# Antibody Fv variants against PTS sugar transporter subunit IIB

The target is PTS sugar transporter subunit IIB: MKKIFLCCAAGMSTSMVMNKMKQAAAAQGIAVDIIAVSMDDFERTLPNYDCCLLGPQIKYKFEEFNKKAAAVGKRVAVIDSMDYGMMRGDKILAAALALLDEPSLNK

The starting Fv, numbered sequentially along each chain, is: VH: QVQLVQSGAEVKKPGSSVKVSCKASGGTFISRYTHWVRQAPGQGLEWIGRIDLEDGGTNYNQKFKGRATITADKSTSTAYMELSSLRSEDTAVYYCARHGGGFIDILAYWGQGTLVTVSS VL: QIQLTQSPSSLSASVGDRVTITCSASSSISIVYWYQQKPGKAPKAWIYYTSLLESGVPSRFSGSGSGTDYTLTISSLQPEDFATYYCQQDDGLPYTFGGGTKVEIK

Structure prediction before any mutation:
Amino acid sequence: MKKIFLCCAAGMSTSMVMNKMKQAAAAQGIAVDIIAVSMDDFERTLPNYDCCLLGPQIKYKFEEFNKKAAAVGKRVAVIDSMDYGMMRGDKILAAALALLDEPSLNK
Amino acid sequence: QVQLVQSGAEVKKPGSSVKVSCKASGGTFISRYTHWVRQAPGQGLEWIGRIDLEDGGTNYNQKFKGRATITADKSTSTAYMELSSLRSEDTAVYYCARHGGGFIDILAYWGQGTLVTVSS
Amino acid sequence: QIQLTQSPSSLSASVGDRVTITCSASSSISIVYWYQQKPGKAPKAWIYYTSLLESGVPSRFSGSGSGTDYTLTISSLQPEDFATYYCQQDDGLPYTFGGGTKVEIK
Repeated sequence: MKKIFLCCAAGMSTSMVMNKMKQAAAAQGIAVDIIAVSMDDFERTLPNYDCCLLGPQIKYKFEEFNKKAAAVGKRVAVIDSMDYGMMRGDKILAAALALLDEPSLNK
Repeated sequence: QVQLVQSGAEVKKPGSSVKVSCKASGGTFISRYTHWVRQAPGQGLEWIGRIDLEDGGTNYNQKFKGRATITADKSTSTAYMELSSLRSEDTAVYYCARHGGGFIDILAYWGQGTLVTVSS
Repeated sequence: QIQLTQSPSSLSASVGDRVTITCSASSSISIVYWYQQKPGKAPKAWIYYTSLLESGVPSRFSGSGSGTDYTLTISSLQPEDFATYYCQQDDGLPYTFGGGTKVEIK
């Protein structure tokens, strides 16, 4: 089962995006564990999840968080700002799953 | 490694339309969006719009909405941009571009460009 | 829409000089991208997420900034750095580019 966490500053929009991703996964018959956490919880969440998706408003955290994730063989990506704002859970889920299938940081 | 190959240069009269193609080859990663960007001679870069090759969803710069139509053929990995009601100000090099792997959002792959000249 | 204003529009500098290019946004954005373009060529991806160098970009290049103000710096200008540099934002649609900064070698 793939484990994905969304990392954001805060707010209801992140929970809505998470729920849309869960709905898309259910519609496709894909077993996933998806949670949304704040930036402050990144380090404690990372060990238990396969990858992290950053909300577009916190793109500036990519370098810091990607360095931490890469050190333990895990991936970080940033959600497209339009997909996030329109809550395209299907596209965001597809991006996360594709990220996990890329060979370059798998450990 | 993705390569983007565009159709050849075009000379058009005002009031007509042009359709530029962009075929992707190489690489095995899932592509997110193909973008279209133009550059008038001696000028900067201007984003026209983008298409998701998987579902055909598009976003346009409002400046071009009503004149630009971006389409795709998923089976041939080809995107198209059609610009109608051409004017001399539309004379530009038209580029297609795509994101790189790892879902880094910079436009890492660019076509060679297609010069469209609009003259009477 | 978010406008990006680059300064200067052009500059001339000597080999070895430190060069700084600025990009100012009309409203706060999270990051910028930078592209290098040489005459007759397509733009090349250069710096992403404000400060991260694309593969093959020399370490004399750096990027920094936040909010509305961003910079690209070349610590010791080389002849191959002759090009036009563009910043780009993707915080909102339409995506917009700065007007470009042409770097000429004296």

All structures and binding outcomes here come from computation, and none has been measured.

## The third CDR loops and CDR-L1

The first candidate combines heavy-chain I104M with light-chain P94G. The isoleucine only grazes target F62, and the proline has no lasting contact. The pair is predicted to improve binding and becomes the incumbent. Neither new residue does much directly, but the pose shifts: heavy-chain W47 and R50 settle against target M82 and heavy-chain Y33 against target D83, while some contacts with target R88, K91 and A95 lapse. A more flexible glycine backbone may permit this, although the swaps are not tested separately.

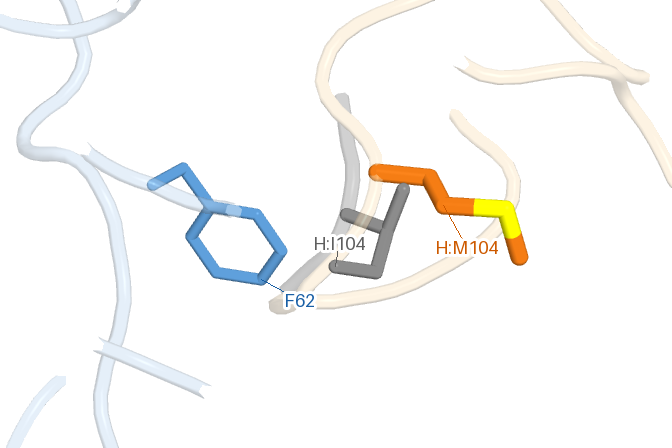
Heavy-chain I104M beside target F62, with the old side chain gray, the new one orange and the target blue. These views use one predicted model apiece and draw its polar contacts as dashes; the discussion ignores those that don't recur across predictions.

The next candidate makes the light-chain swaps I31F and G94S. I31 lies against target K59 and Y60, and G94 brushes target M82. Predicted binding is greatly reduced, and no reliable pose emerges. The phenyl ring may be too large for the space isoleucine fills.

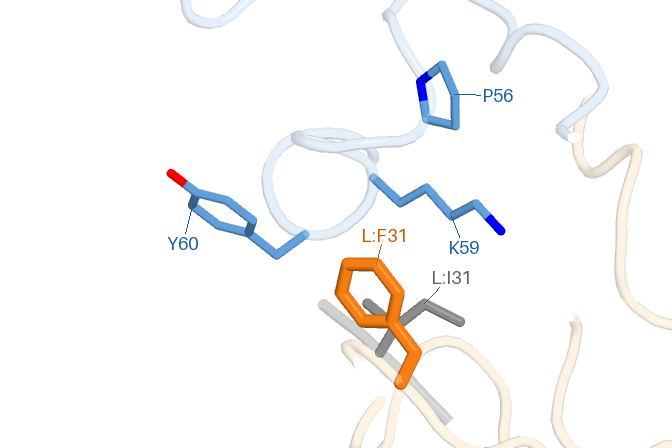
Light-chain I31F with target P56, K59 and Y60.

Light-chain D91G, G92Y and G94S alter a stretch of CDR-L3 that at most skims target S81 and M82. The combination is predicted to be beneficial, and all three swaps are carried forward. Y92 rests against target P56, S81 and Y84 and hydrogen-bonds to target Q57, while heavy-chain I30 reaches target A98. Tyrosine plausibly helps by covering unused surface, though the credit belongs to the set.

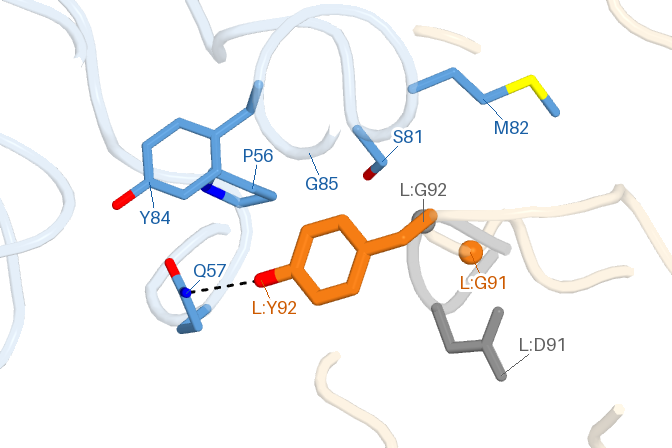
Light-chain G92Y and D91G with target P56, Q57, S81, M82 and Y84.

## Charged contacts and CDR-L2

Heavy-chain D52N comes with light-chain L52I and E54D. The aspartate forms a salt bridge with target K91, the leucine sits on target F62 and E63, and the glutamate pairs with target K107. This candidate is expected to be a much weaker binder and cannot be placed with confidence. Neutralizing one acid and shortening another may compromise both lysine pairings.

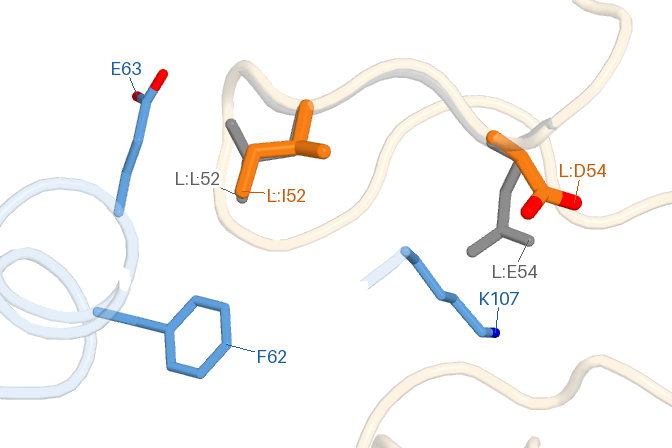
Light-chain L52I and E54D, overlaid on the incumbent's pose, with target F62, E63 and K107.

Light-chain L52N and D90N replace the same leucine and an aspartate that bridges to target K59. They are predicted to impair binding. N52 loses target F62 and scarcely reaches E63, and N90 holds target K59 by a hydrogen bond only. Light-chain Y48 gains contacts with target E63, apparently too little to offset the lost packing and charge attraction.

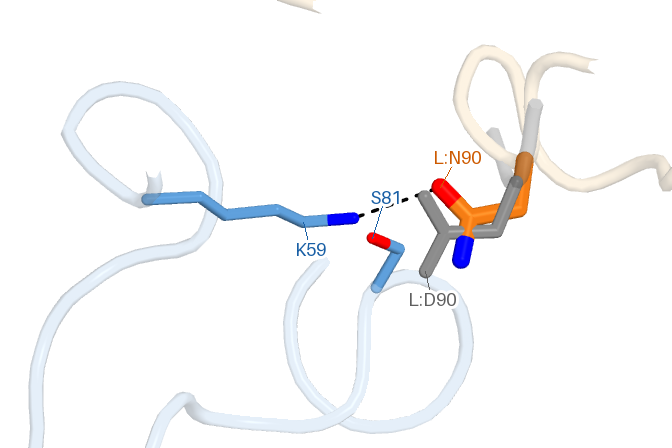
Light-chain D90N with target K59 and S81.

## Side chains of CDR-H3 and CDR-L3

Heavy-chain G100N and M104F are joined by light-chain G91S. G100 lightly touches target K107, M104 has no steady partner, and G91 skims target S81 and M82. Predicted binding is essentially unchanged, so the incumbent stays. F104 now leans on target F62 and K107, whereas S91 loses touch with the target. Gains and costs may cancel, or the added packing may be worth little.

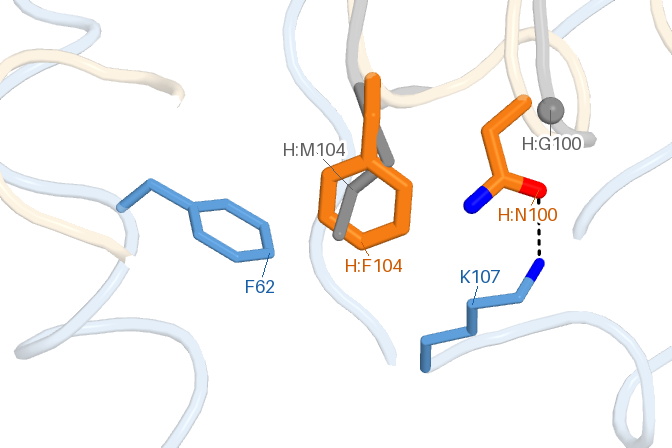
Heavy-chain M104F and G100N with target F62 and K107.

Light-chain Y92E, alone, exchanges the tyrosine that contacts target P56, Q57, S81 and Y84. The swap is predicted to be deleterious. Glutamate finds no stable partner, and heavy-chain I30 leaves target A98. In this background, a carboxylate seems a poor substitute for a ring on an uncharged patch.

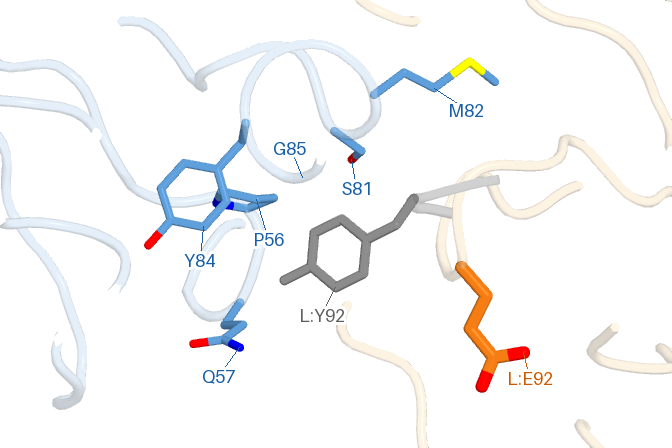
Light-chain Y92E with target P56, Q57, S81 and Y84.

## The first CDR loops and their neighbours

Another candidate carries heavy-chain Y33W with light-chain Y33Q and Y49W. Heavy-chain Y33 both packs against and hydrogen-bonds to target D83; light-chain Y33 grazes target K59, and light-chain Y49 covers target F62 and V78. The set is predicted to be very harmful, with no trustworthy pose. Tryptophan may crowd sites that accommodate tyrosine, but no single swap can be blamed.

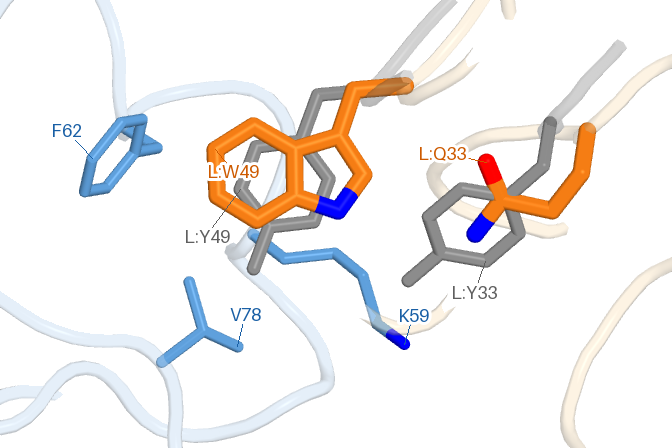
Light-chain Y49W and Y33Q with target K59, F62 and V78.

Light-chain I31Y changes only the isoleucine lying on target K59 and Y60. Predicted binding is sharply reduced. The tyrosine touches and hydrogen-bonds to target K59, but the packing on Y60 is gone. Taken with the earlier phenylalanine candidate, this suggests that a compact aliphatic group fits here better than a ring.

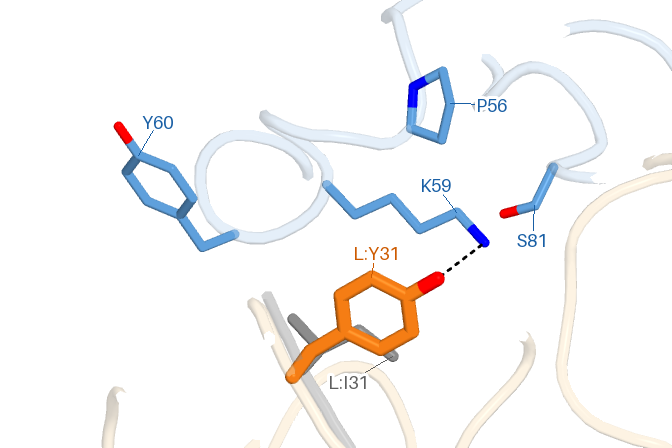
Light-chain I31Y with target P56, K59, Y60 and S81.

Heavy-chain I30V and Y33H, with light-chain G91A, alter contacts with target A98, target D83 and, marginally, target S81 and M82. The candidate is expected to be a far weaker binder, and its placement is uncertain. Histidine may fail to reproduce the tyrosine's bond to target D83. Both replacements of heavy-chain Y33 accompany large losses, though always alongside other swaps.

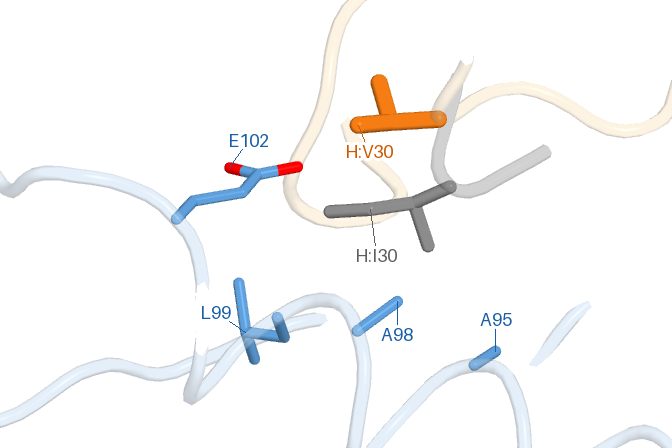
Heavy-chain I30V with target A95, A98, L99 and E102.

## The surface around target M82

Light-chain S94G restores glycine where serine just brushes target M82. It is predicted to be helpful and gives the new incumbent. The local contact stays marginal, but light-chain S30 gains hydrogen bonds to the backbone of target K59 and Y60, and light-chain Y92 extends onto target G85. Glycine probably acts indirectly, letting the light chain settle. The earlier CDR-L3 triple swap may therefore have succeeded despite its serine.

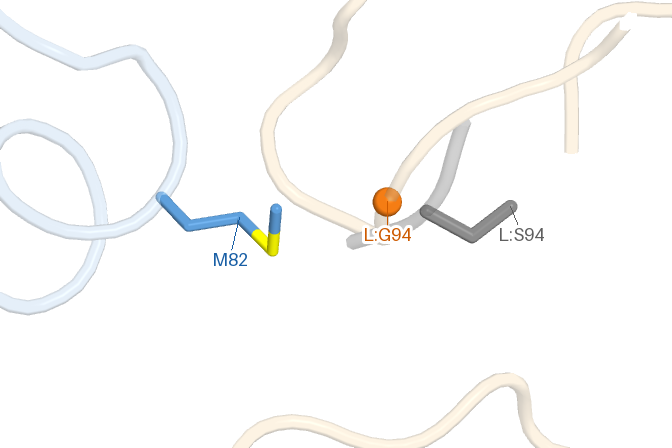
Light-chain S94G with target M82.

Heavy-chain R50Q replaces an arginine that bridges to target D80 and D83, rests on M82 and lies near the similarly charged R88. The swap is predicted to impair binding severely, leaving no dependable pose. Glutamine is shorter and neutral, so losing the salt bridges likely outweighs any relief from repulsion.

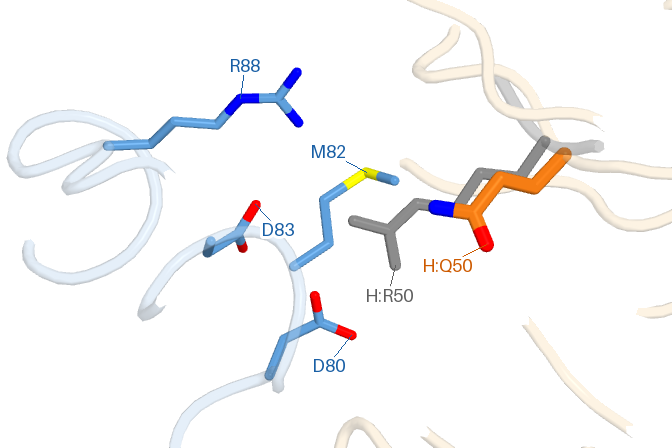
Heavy-chain R50Q with target D80, M82, D83 and R88.

Light-chain Y92E is then tried in the G94 background, where the tyrosine touches target P56, Q57, S81, Y84 and G85. Here it is predicted to be neutral, and the incumbent keeps its tyrosine. Glutamate retains only the contact with target G85, so the contacts do not explain the tolerance. The ring's value may depend on the rest of the loop.

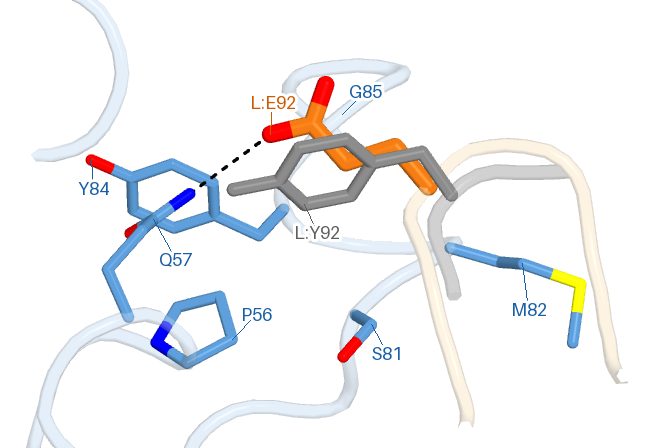
Light-chain Y92E with target P56, Q57, S81, Y84 and G85.

## The target's helix around K91 and A95, and the light-chain loops

Heavy-chain D52L and F103L are combined with light-chain Y95D. D52 pairs with target K91, F103 nestles among target A77, V78, A95 and L99, and Y95 lies on target M82. The set is predicted to be strongly deleterious and yields no credible pose. A lost salt bridge, a smaller hydrophobic group and a charge beside methionine could each contribute.

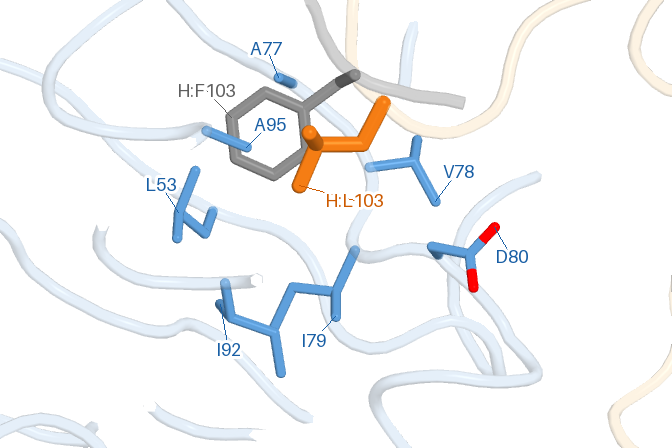
Heavy-chain F103L with target L53, A77, V78 and A95.

Heavy-chain F103V changes the same phenylalanine, now with light-chain S30E and I31Y. S30 hydrogen-bonds to the backbone of target Q57, K59 and Y60, and I31 rests on the latter two. Predicted binding is greatly reduced. In a shifted pose, V103 loses the hydrophobic patch and E30 merely leans on target Q57. Y31 makes backbone hydrogen bonds and packs along target Q57, K59 and Y60, apparently without compensating. Since I31Y is very harmful alone, the cost of the other swaps is unclear.

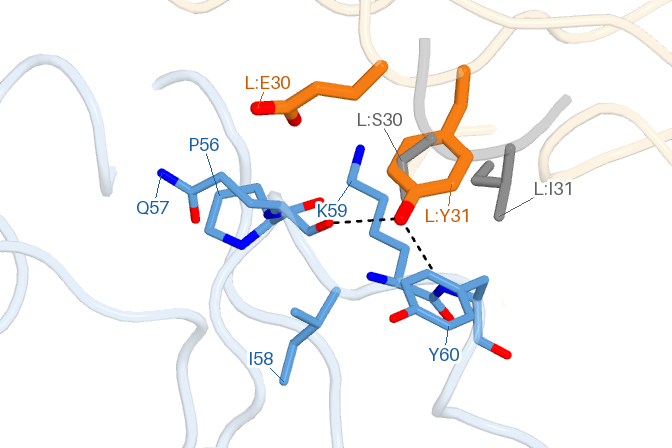
Light-chain I31Y and S30E with target Q57, K59 and Y60.

Heavy-chain R32Y removes a positive charge near target K91. It is predicted to be harmless but brings no clear gain, and is not kept. Tyrosine makes no lasting contact. Heavy-chain D55 gains a salt bridge to target R88, while heavy-chain T58 and I30 lose their contacts with target R88 and E102, respectively; these changes may balance.

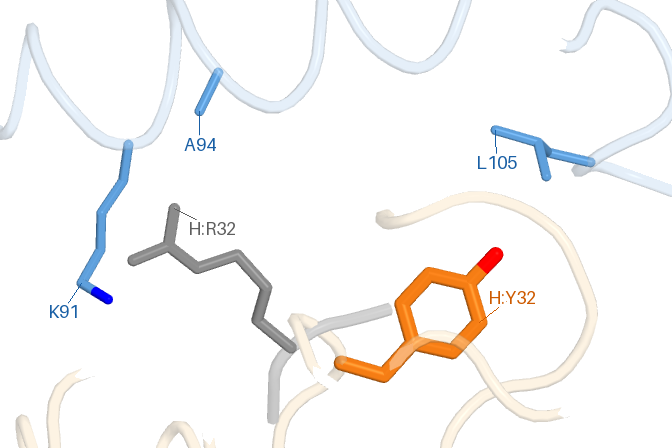
Heavy-chain R32Y with target K91, A94 and L105.

## The whole interface

The best design carries heavy-chain I104M and light-chain D91G, G92Y and P94G. It has a confidently modelled interface and is expected to be a much stronger binder than the start.

Its sequence is: VH: QVQLVQSGAEVKKPGSSVKVSCKASGGTFISRYTHWVRQAPGQGLEWIGRIDLEDGGTNYNQKFKGRATITADKSTSTAYMELSSLRSEDTAVYYCARHGGGFMDILAYWGQGTLVTVSS VL: QIQLTQSPSSLSASVGDRVTITCSASSSISIVYWYQQKPGKAPKAWIYYTSLLESGVPSRFSGSGSGTDYTLTISSLQPEDFATYYCQQDGYLGYTFGGGTKVEIK

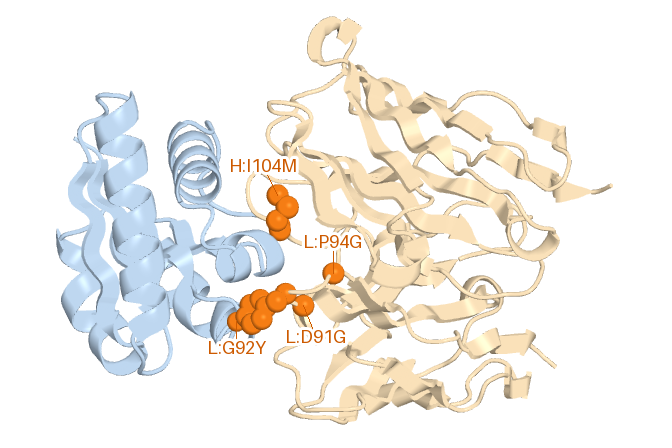
The final complex, with the target pale blue, the binder pale orange and side chains that differ from the start as orange spheres.

The predictions most clearly favor arginine at heavy-chain 50, facing target D80 and D83, a compact isoleucine at light-chain 31, against target K59 and Y60, and glycine at light-chain 94. Single swaps support all three. Tyrosine at light-chain 92 is preferred to glutamate in only one of two backgrounds.

More tentatively, combined swaps favor acids at heavy-chain 52 and light-chain 54 and 90, opposite target K91, K107 and K59. They also favor retaining heavy-chain F103 and light-chain Y49, L52 and Y95 for packing, and heavy-chain Y33 and light-chain S30 for hydrogen bonds. The predictions argue against neutralizing salt bridges, placing a ring at light-chain 31, or assuming that an extra contact means stronger binding.